Student: A helix-borne phenylalanine, with a lysine next door, stands out in this site on the ribonuclease P protein component from Bacillales.

The target sequence is: MKKEHRLRKNEDFQTVFKHGKSVANRQFVVYTFDRNDQDPSRFGLSISKKIGNAVTRNRIKRLVKEVIRHQLDHLPLGQDVVIIARKPVATMDFHDVNKSIHHVFRVAGLMNRNVRQSRS

The starting 66-residue minibinder is: QMPEFTLIGAGTAEEQLKFLEEVEEDGIDLAHENIEEQGAPEAAREMIAFFKEIFKLYKAEVRANN

In silico complex, binder last:
Amino acid sequence: MKKEHRLRKNEDFQTVFKHGKSVANRQFVVYTFDRNDQDPSRFGLSISKKIGNAVTRNRIKRLVKEVIRHQLDHLPLGQDVVIIARKPVATMDFHDVNKSIHHVFRVAGLMNRNVRQSRS
Amino acid sequence: QMPEFTLIGAGTAEEQLKFLEEVEEDGIDLAHENIEEQGAPEAAREMIAFFKEIFKLYKAEVRANN
């Protein structure tokens, strides 16, 4: 995932947690904050050590980042998004992660048809 | 103004309360791991206090609706 799409600063994470809205399904908790600008949306992924060992957490990180990359063309601009993996994710494959993220993003209002982040 | 929280697939009030407790604990754990352990203990304490307070309100809302 390109650096322009990475949420990195602790203060930006805190803004999302404190002022954003949240949607949770069984696999993910997603916090979204509308920056109200036209810059690229940014994504942070958090996985607690209780979910699994480092190998498992790194696998989950790779899966979720790949899913987000596939969905960027369908996402709005100007959003800061924090994604928290819940315990069931530890045993999921790419297909299951993709379906679950799509589902929770849709309920969060992140899916729209006029995405400005497309290659066009 | 309290941020919106939507729980997908939780049916009973008991299930909703348990779900909220798990999400609260996840946030607190991540504040320890990503903020406190990275050298910002006062910021971590503030985030933990925020999670405890906001989830107290979410849980009260669930109880009031049942």
């Amino acid at each position: 995932m390109k650096k322009e799409h990475r949420l990195r600063k602790n203060e930006d994470f805190q803004t999302v947690f404190k002022h954003g809205k949240s949607v949770a399904n069984r696999q993910f908790v997603v916090y979204t904050f509308d920056r109200n600008d036209q810059d690229p949306s940014r994504f942070g992924l958090s996985i607690s050590k209780k979910i699994g060992n480092a190998v498992t957490r790194n696998r989950i990180k790779r899966l979720v980042k790949e899913v987000i990359r596939h969905q960027l063309d369908h996402l709005p601009l100007g959003q800061d998004v924090v994604i928290i993996a819940r315990k069931p994710v530890a045993t999921m494959d790419f297909h299951d992660v993709n379906k679950s993220i799509h589902h929770v993003f849709r309920v969060a209002g992140l899916m729209n048809r006029n995405v400005r982040q497309s290659r066009s | 103004q309290m941020p919106e929280f939507t729980l997908i697939g939780a049916g009973t009030a008991e299930e909703q309360l348990k779900f909220l407790e798990e999400v609260e604990e996840d946030g607190i754990d991540l504040a320890h791991e990503n903020i406190e352990e990275q050298g910002a203990p006062e910021a971590a304490r503030e985030m933990i206090a925020f999670f405890k307070e906001i989830f107290k309100l979410y849980k009260a809302e669930v109880r009031a609706n049942n």

How do they meet?

Tutor: That phenylalanine, target F17, lies against the binder's second helix. The binder's strand pairs with target S22 and A24, while its first helix offers acidic side chains to target K49, K50 and R86. Every structure and binding outcome here is predicted rather than measured. Each variant makes swaps in the parent sequence, meaning the best binder so far.

Student: Is T6K/F51L predicted to raise binding?

Tutor: It isn't; predicted binding falls. K6 keeps the strand pairing but shifts its packing from target V23 to V107, and the smaller L51 loses target F17. Either swap could be responsible.

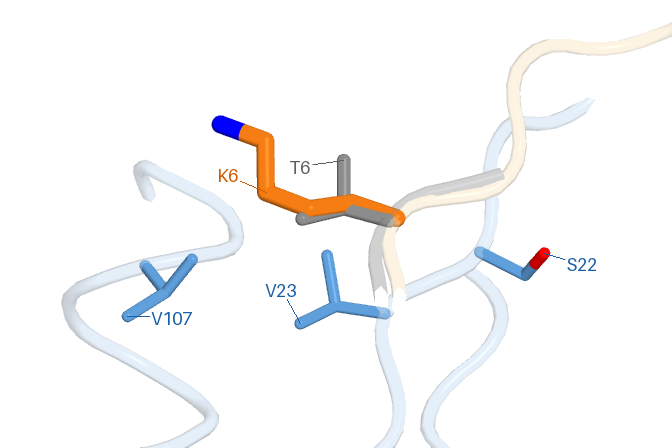
T6K beside target S22, V23 and V107, with the old side chain gray, the new one orange and target residues blue. In every panel, a dashed line is a polar contact in that particular model; the description keeps to bonds found in a majority of the models.

Student: Is the D26Q variant expected to bind less well than the parent sequence?

Tutor: Yes, less well. The salt bridge to target K50 gives way to a hydrogen bond with the backbone of target A85. A neutral amide probably suits this basic patch less than an acid does.

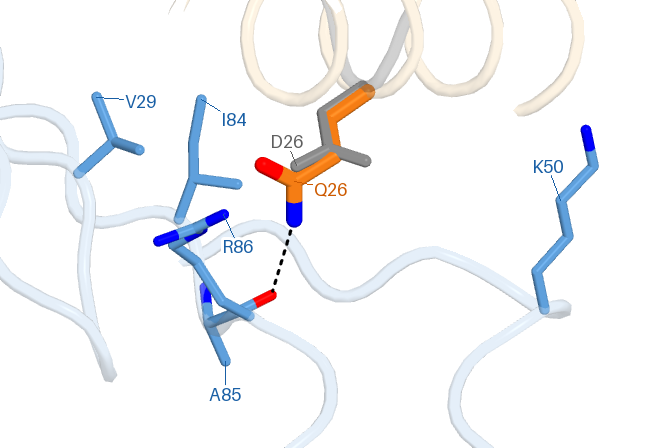
D26Q with target K50, A85 and R86.

Student: Should T6D/I8Y be avoided?

Tutor: Yes, predicted binding drops sharply, and no reliable complex emerges. In the parent sequence, T6 touches target V23, and I8 nestles among target V23, H103 and V107. Charge or extra bulk may fit this largely nonpolar surface poorly.

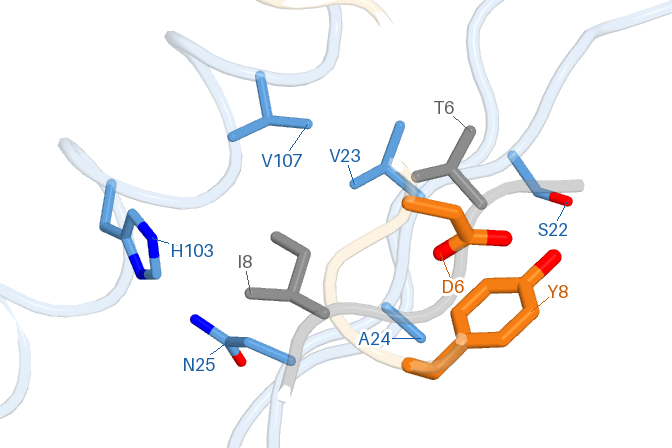
T6D/I8Y overlaid on the parent's pose, near target V23, H103 and V107.

Student: Does D26E raise predicted binding?

Tutor: It does, greatly. Where aspartate pairs with target K50, glutamate lies against target R86 and forms a salt bridge there. The extra methylene plausibly supplies the reach while preserving the charge. This variant becomes the parent sequence.

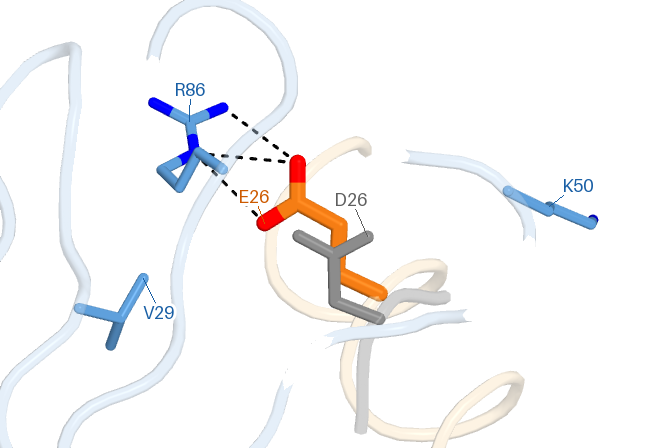
D26E with target V29, K50 and R86.

Student: Does V23T/M47I bind less well in the predictions?

Tutor: Yes, much less well. Binder T23 still meets target V29, but brings a hydroxyl to a nonpolar contact. I47 keeps target Q14 and F17 while losing K18, and binder E33 loses its hydrogen bond to target S48. The swaps' effects can't be separated.

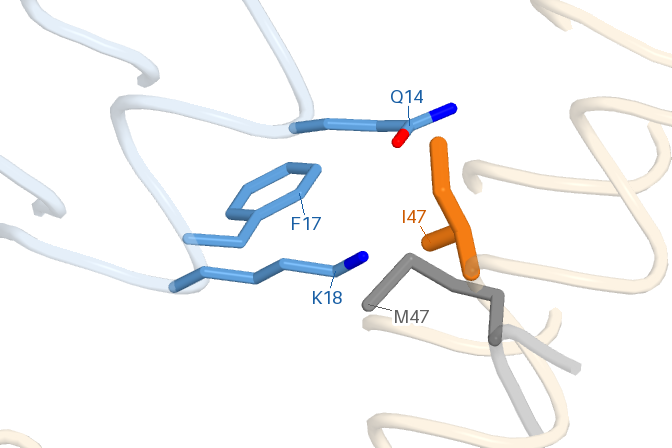
M47I with target Q14, F17 and K18.

Student: Is F5Q one to avoid?

Tutor: Yes, modelled binding falls steeply. The phenylalanine rests on target S22 and A24, whereas glutamine only grazes target G20, K21 and S22, and the binder shifts position. A hydrophobic side chain here may help seat the strand.

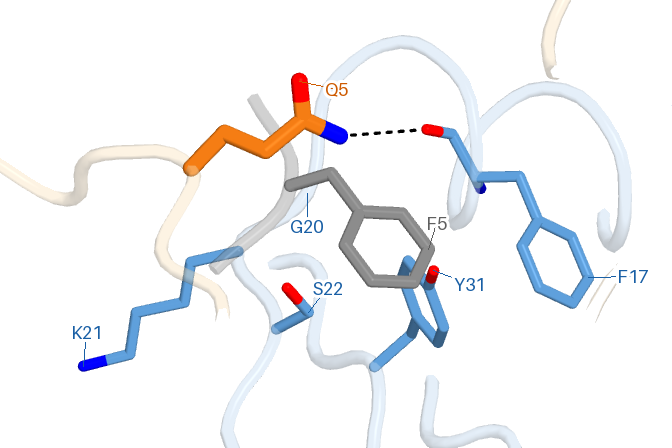
F5Q near target G20, K21 and S22, with the parent binder overlaid on the new pose.

Student: Does I8F improve computed binding?

Tutor: It doesn't; it lowers it. The ring still reaches target N25, H103 and V107, and the backbone bond survives, but packing against target V23, A24 and V104 disappears. A branched aliphatic shape seems to fit better.

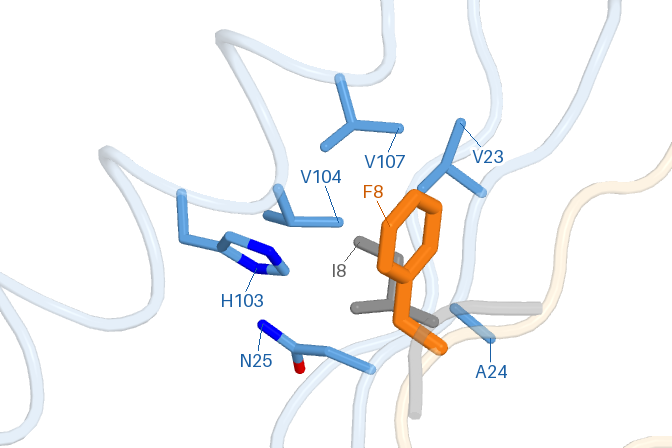
I8F with target V23, A24, N25, H103, V104 and V107.

Student: Is E26D/F50W predicted to bind less well?

Tutor: Yes, far less well. Shortening E26 trades its salt bridge with target R86 for contact with target I84, while W50 touches target F17 as well as K18. The D26E result makes the shorter acid a likely cause, leaving tryptophan's own effect unknown.

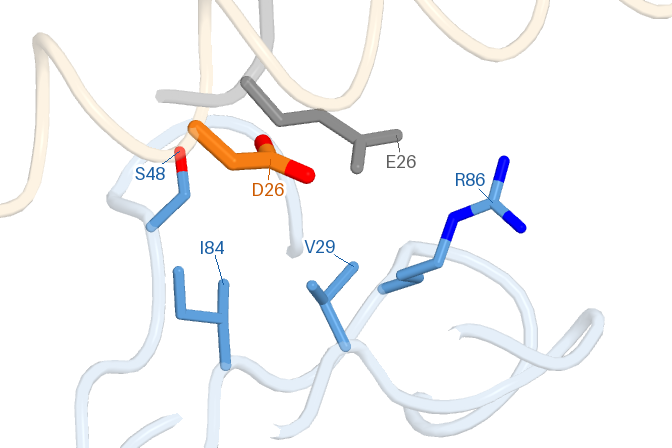
E26D with target I84 and R86.

Student: Should a designer avoid F50Y/F55M?

Tutor: Yes, expected binding drops a long way. Y50 still lies against target K18, and M55 gives up only a faint touch on target Y31. Binder D29 also loses target K50, though binder E25 picks it up. These contacts don't readily explain so large a loss.

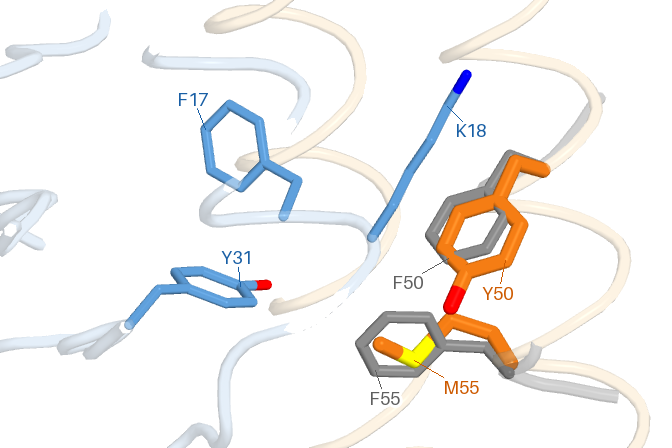
F50Y/F55M with target F17, K18 and Y31.

Student: Does E33Q/F55M raise predicted binding?

Tutor: It doesn't; it lowers it severely, leaving the binder's placement uncertain. In the parent sequence, E33 hydrogen-bonds to target S48 and the backbone of K49, and an amide might do that less well. But F55M appears in the previous variant too, so it may contribute.

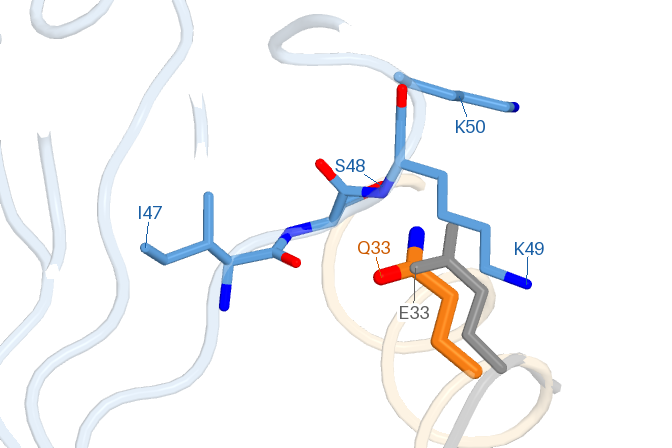
E33Q overlaid on the parent's pose, beside target S48, K49 and K50.

Student: Is E22I/L30K modelled as a weaker binder?

Tutor: Yes, much weaker, with no dependable bound arrangement. E22I removes an acid that pairs with target R86. L30K puts a positive charge where leucine meets target S46, S48 and I84. Either could be costly on a surface combining nonpolar and basic residues.

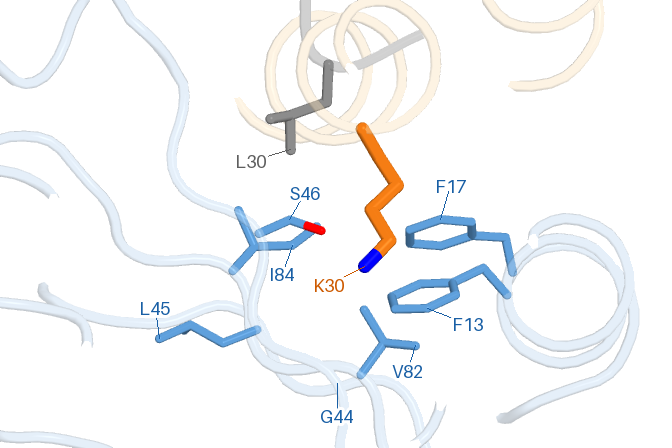
L30K overlaid on the parent's pose, near target F13, F17, S46, V82 and I84.

Student: Should E4L be avoided?

Tutor: Yes, predicted binding drops sharply. Yet this loop position keeps its backbone hydrogen bonds to target S22, so the contacts leave the loss unexplained.

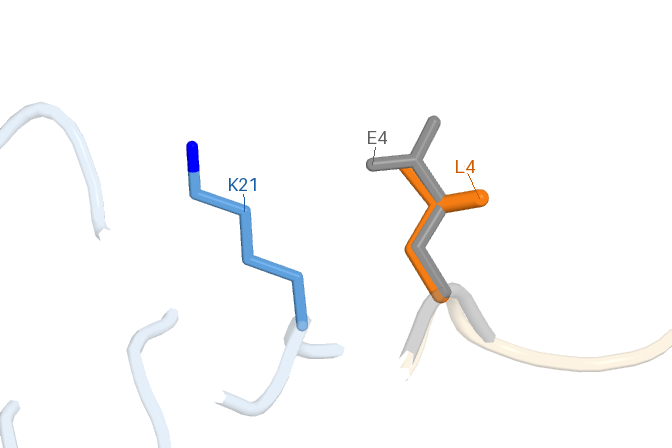
E4L beside target K21.

Student: Is E4N/F19Q expected to strengthen binding?

Tutor: It isn't; the prediction is far worse, and the complex is too uncertain to read. In the parent sequence, E4 bonds to target S22 through its backbone, and F19 lies against target A24, N25 and R86. Losing that ring could matter, but position 4 is sensitive too.

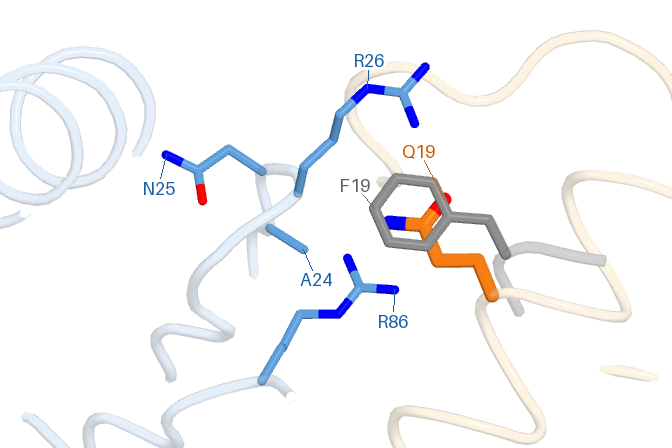
F19Q with target A24, N25 and R86.

Student: Does I8L/L30F bind less well in the predictions?

Tutor: No, it binds better. L8 keeps isoleucine's contacts apart from target V104. F30 retains target S46 and I84 and reaches F13, F17 and V82, while binder N34 gains a hydrogen bond to target S46. Filling that aromatic patch is a plausible reason, though neither swap is tested alone. Both enter the parent sequence.

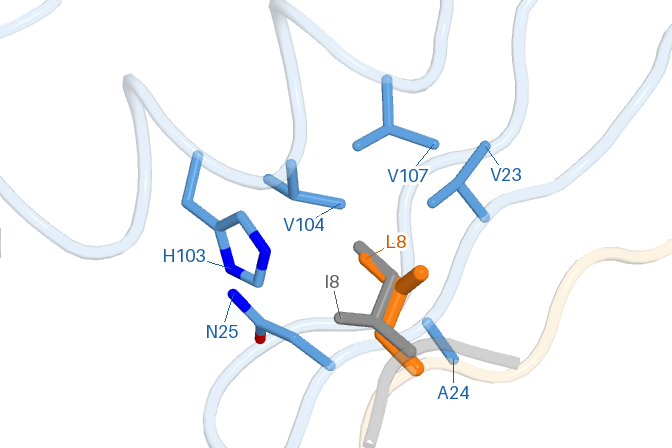
I8L with target V23, H103, V104 and V107.

Student: Is T6I/M47L best avoided?

Tutor: Not necessarily; it's about neutral for predicted binding. I6 keeps the strand pairing and adds target V107 to its contact with V23. L47 holds target Q14 and F17 but lets go of K18. Neither swap is carried forward from this variant.

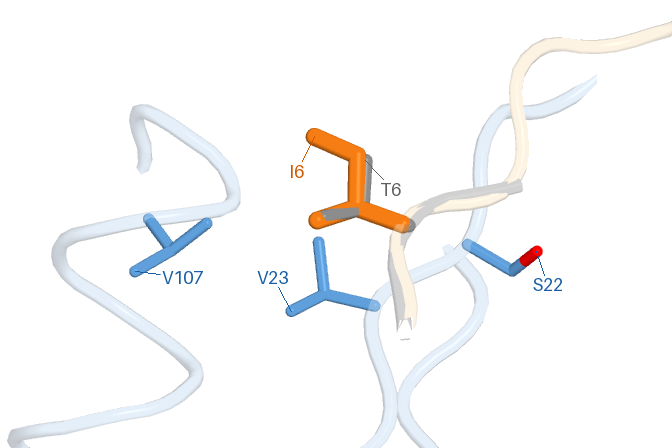
T6I with target S22, V23 and V107.

Student: Does E46Y raise modelled binding?

Tutor: It doesn't; binding is essentially flat. On the second helix, a salt bridge to target K18 becomes a hydrogen bond, with packing against target Q14 and K18. The trade appears even, and the parent sequence keeps E46.

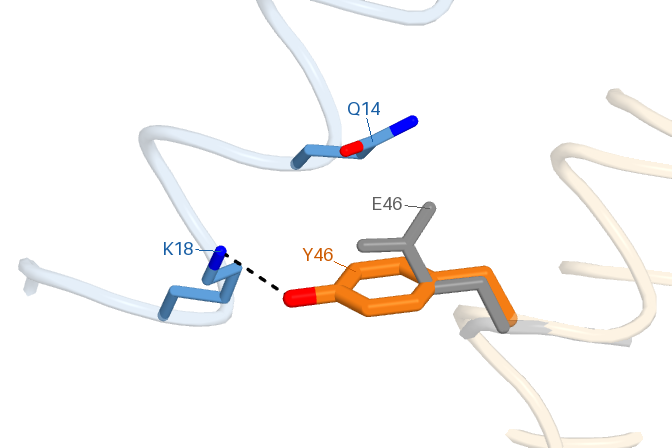
E46Y with target Q14 and K18.

Student: Is E26Y expected to bind less well?

Tutor: Yes, far less well. Tyrosine spreads across target S48, K50, I51, I84 and R86 and hydrogen-bonds to the backbone of target K87, but the salt bridge is gone. Broader contact apparently can't replace a well-placed charge here.

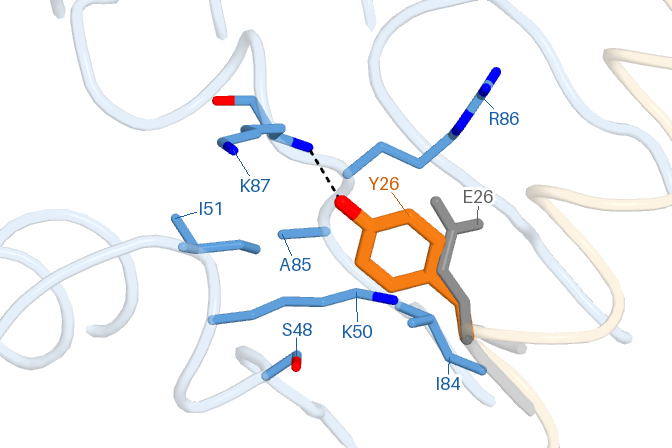
E26Y with target S48, K50, I51, I84, R86 and K87.

Student: Should F5L/M47L be avoided?

Tutor: No, it boosts predicted binding, and both swaps join the parent sequence. L5 keeps target S22 but loses A24, and L47 again releases target K18. Meanwhile, the backbone of binder A43 bonds to target Q14, and binder F51 reaches target Y31. Since M47L is neutral alongside T6I, F5L may contribute, but no variant isolates it.

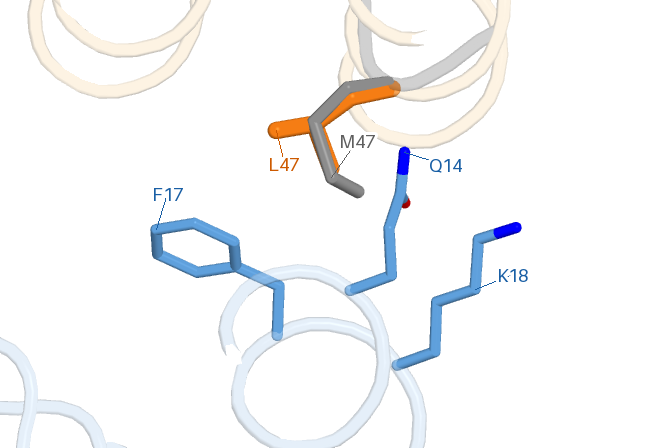
M47L with target Q14, F17 and K18.

Student: Does E4H raise computed binding?

Tutor: It doesn't; binding stays about level, and E4 remains. The backbone bonds to target S22 persist. With histidine tolerated and leucine costly, polarity may matter more than negative charge here.

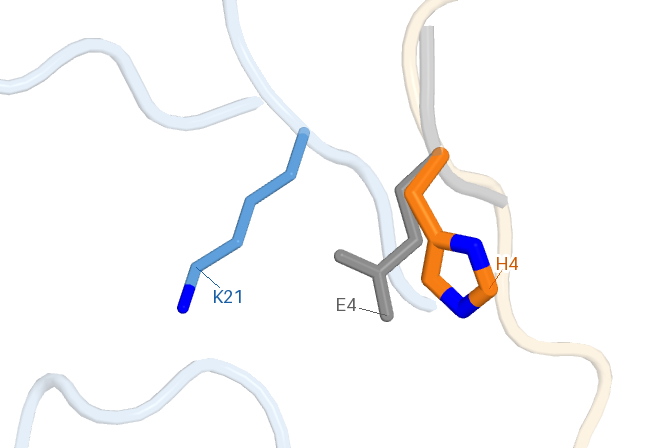
E4H beside target K21.

Student: Which design ranks highest overall?

Tutor: The one carrying F5L/I8L/D26E/L30F/M47L, which is predicted to bind far better than the start, with a confidently modelled interface.

Its sequence is: QMPELTLLGAGTAEEQLKFLEEVEEEGIDFAHENIEEQGAPEAARELIAFFKEIFKLYKAEVRANN

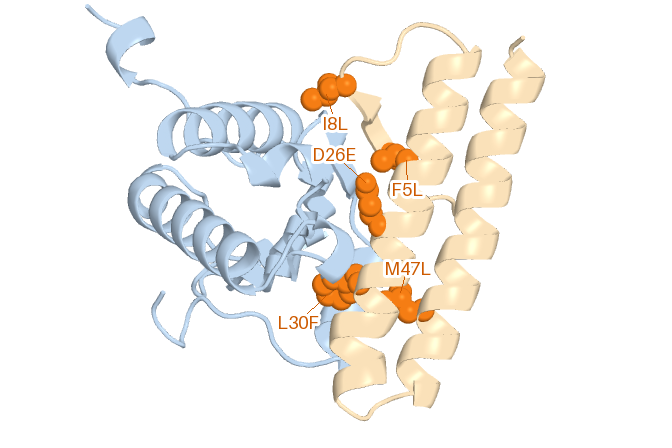
The whole final complex, with the target pale blue, the binder pale orange and side chains that differ from the start as orange spheres.

Student: So what does this target want from a binder?

Tutor: The predictions favor a strand paired with target S22 and A24, with a polar residue at binder position 4, a hydrophobic one at 5 and a branched aliphatic one at 8. Around target F17, they favor a nonpolar cluster of binder F30, L47, F50 and F51, though that evidence comes from paired swaps.

Along the basic patch they favor acids, most clearly binder E26 reaching target R86. Binder E22 and F19 also meet that arginine, E25 and D29 pair with target K50, and E33 and E37 engage the target's S48 and K49 stretch.

They argue against shortening or neutralizing binder E26, and against leucine at 4, glutamine at 5 or an aromatic ring at 8. Variants that make positions 19, 23 or 30 polar also fare poorly, although each carries another swap.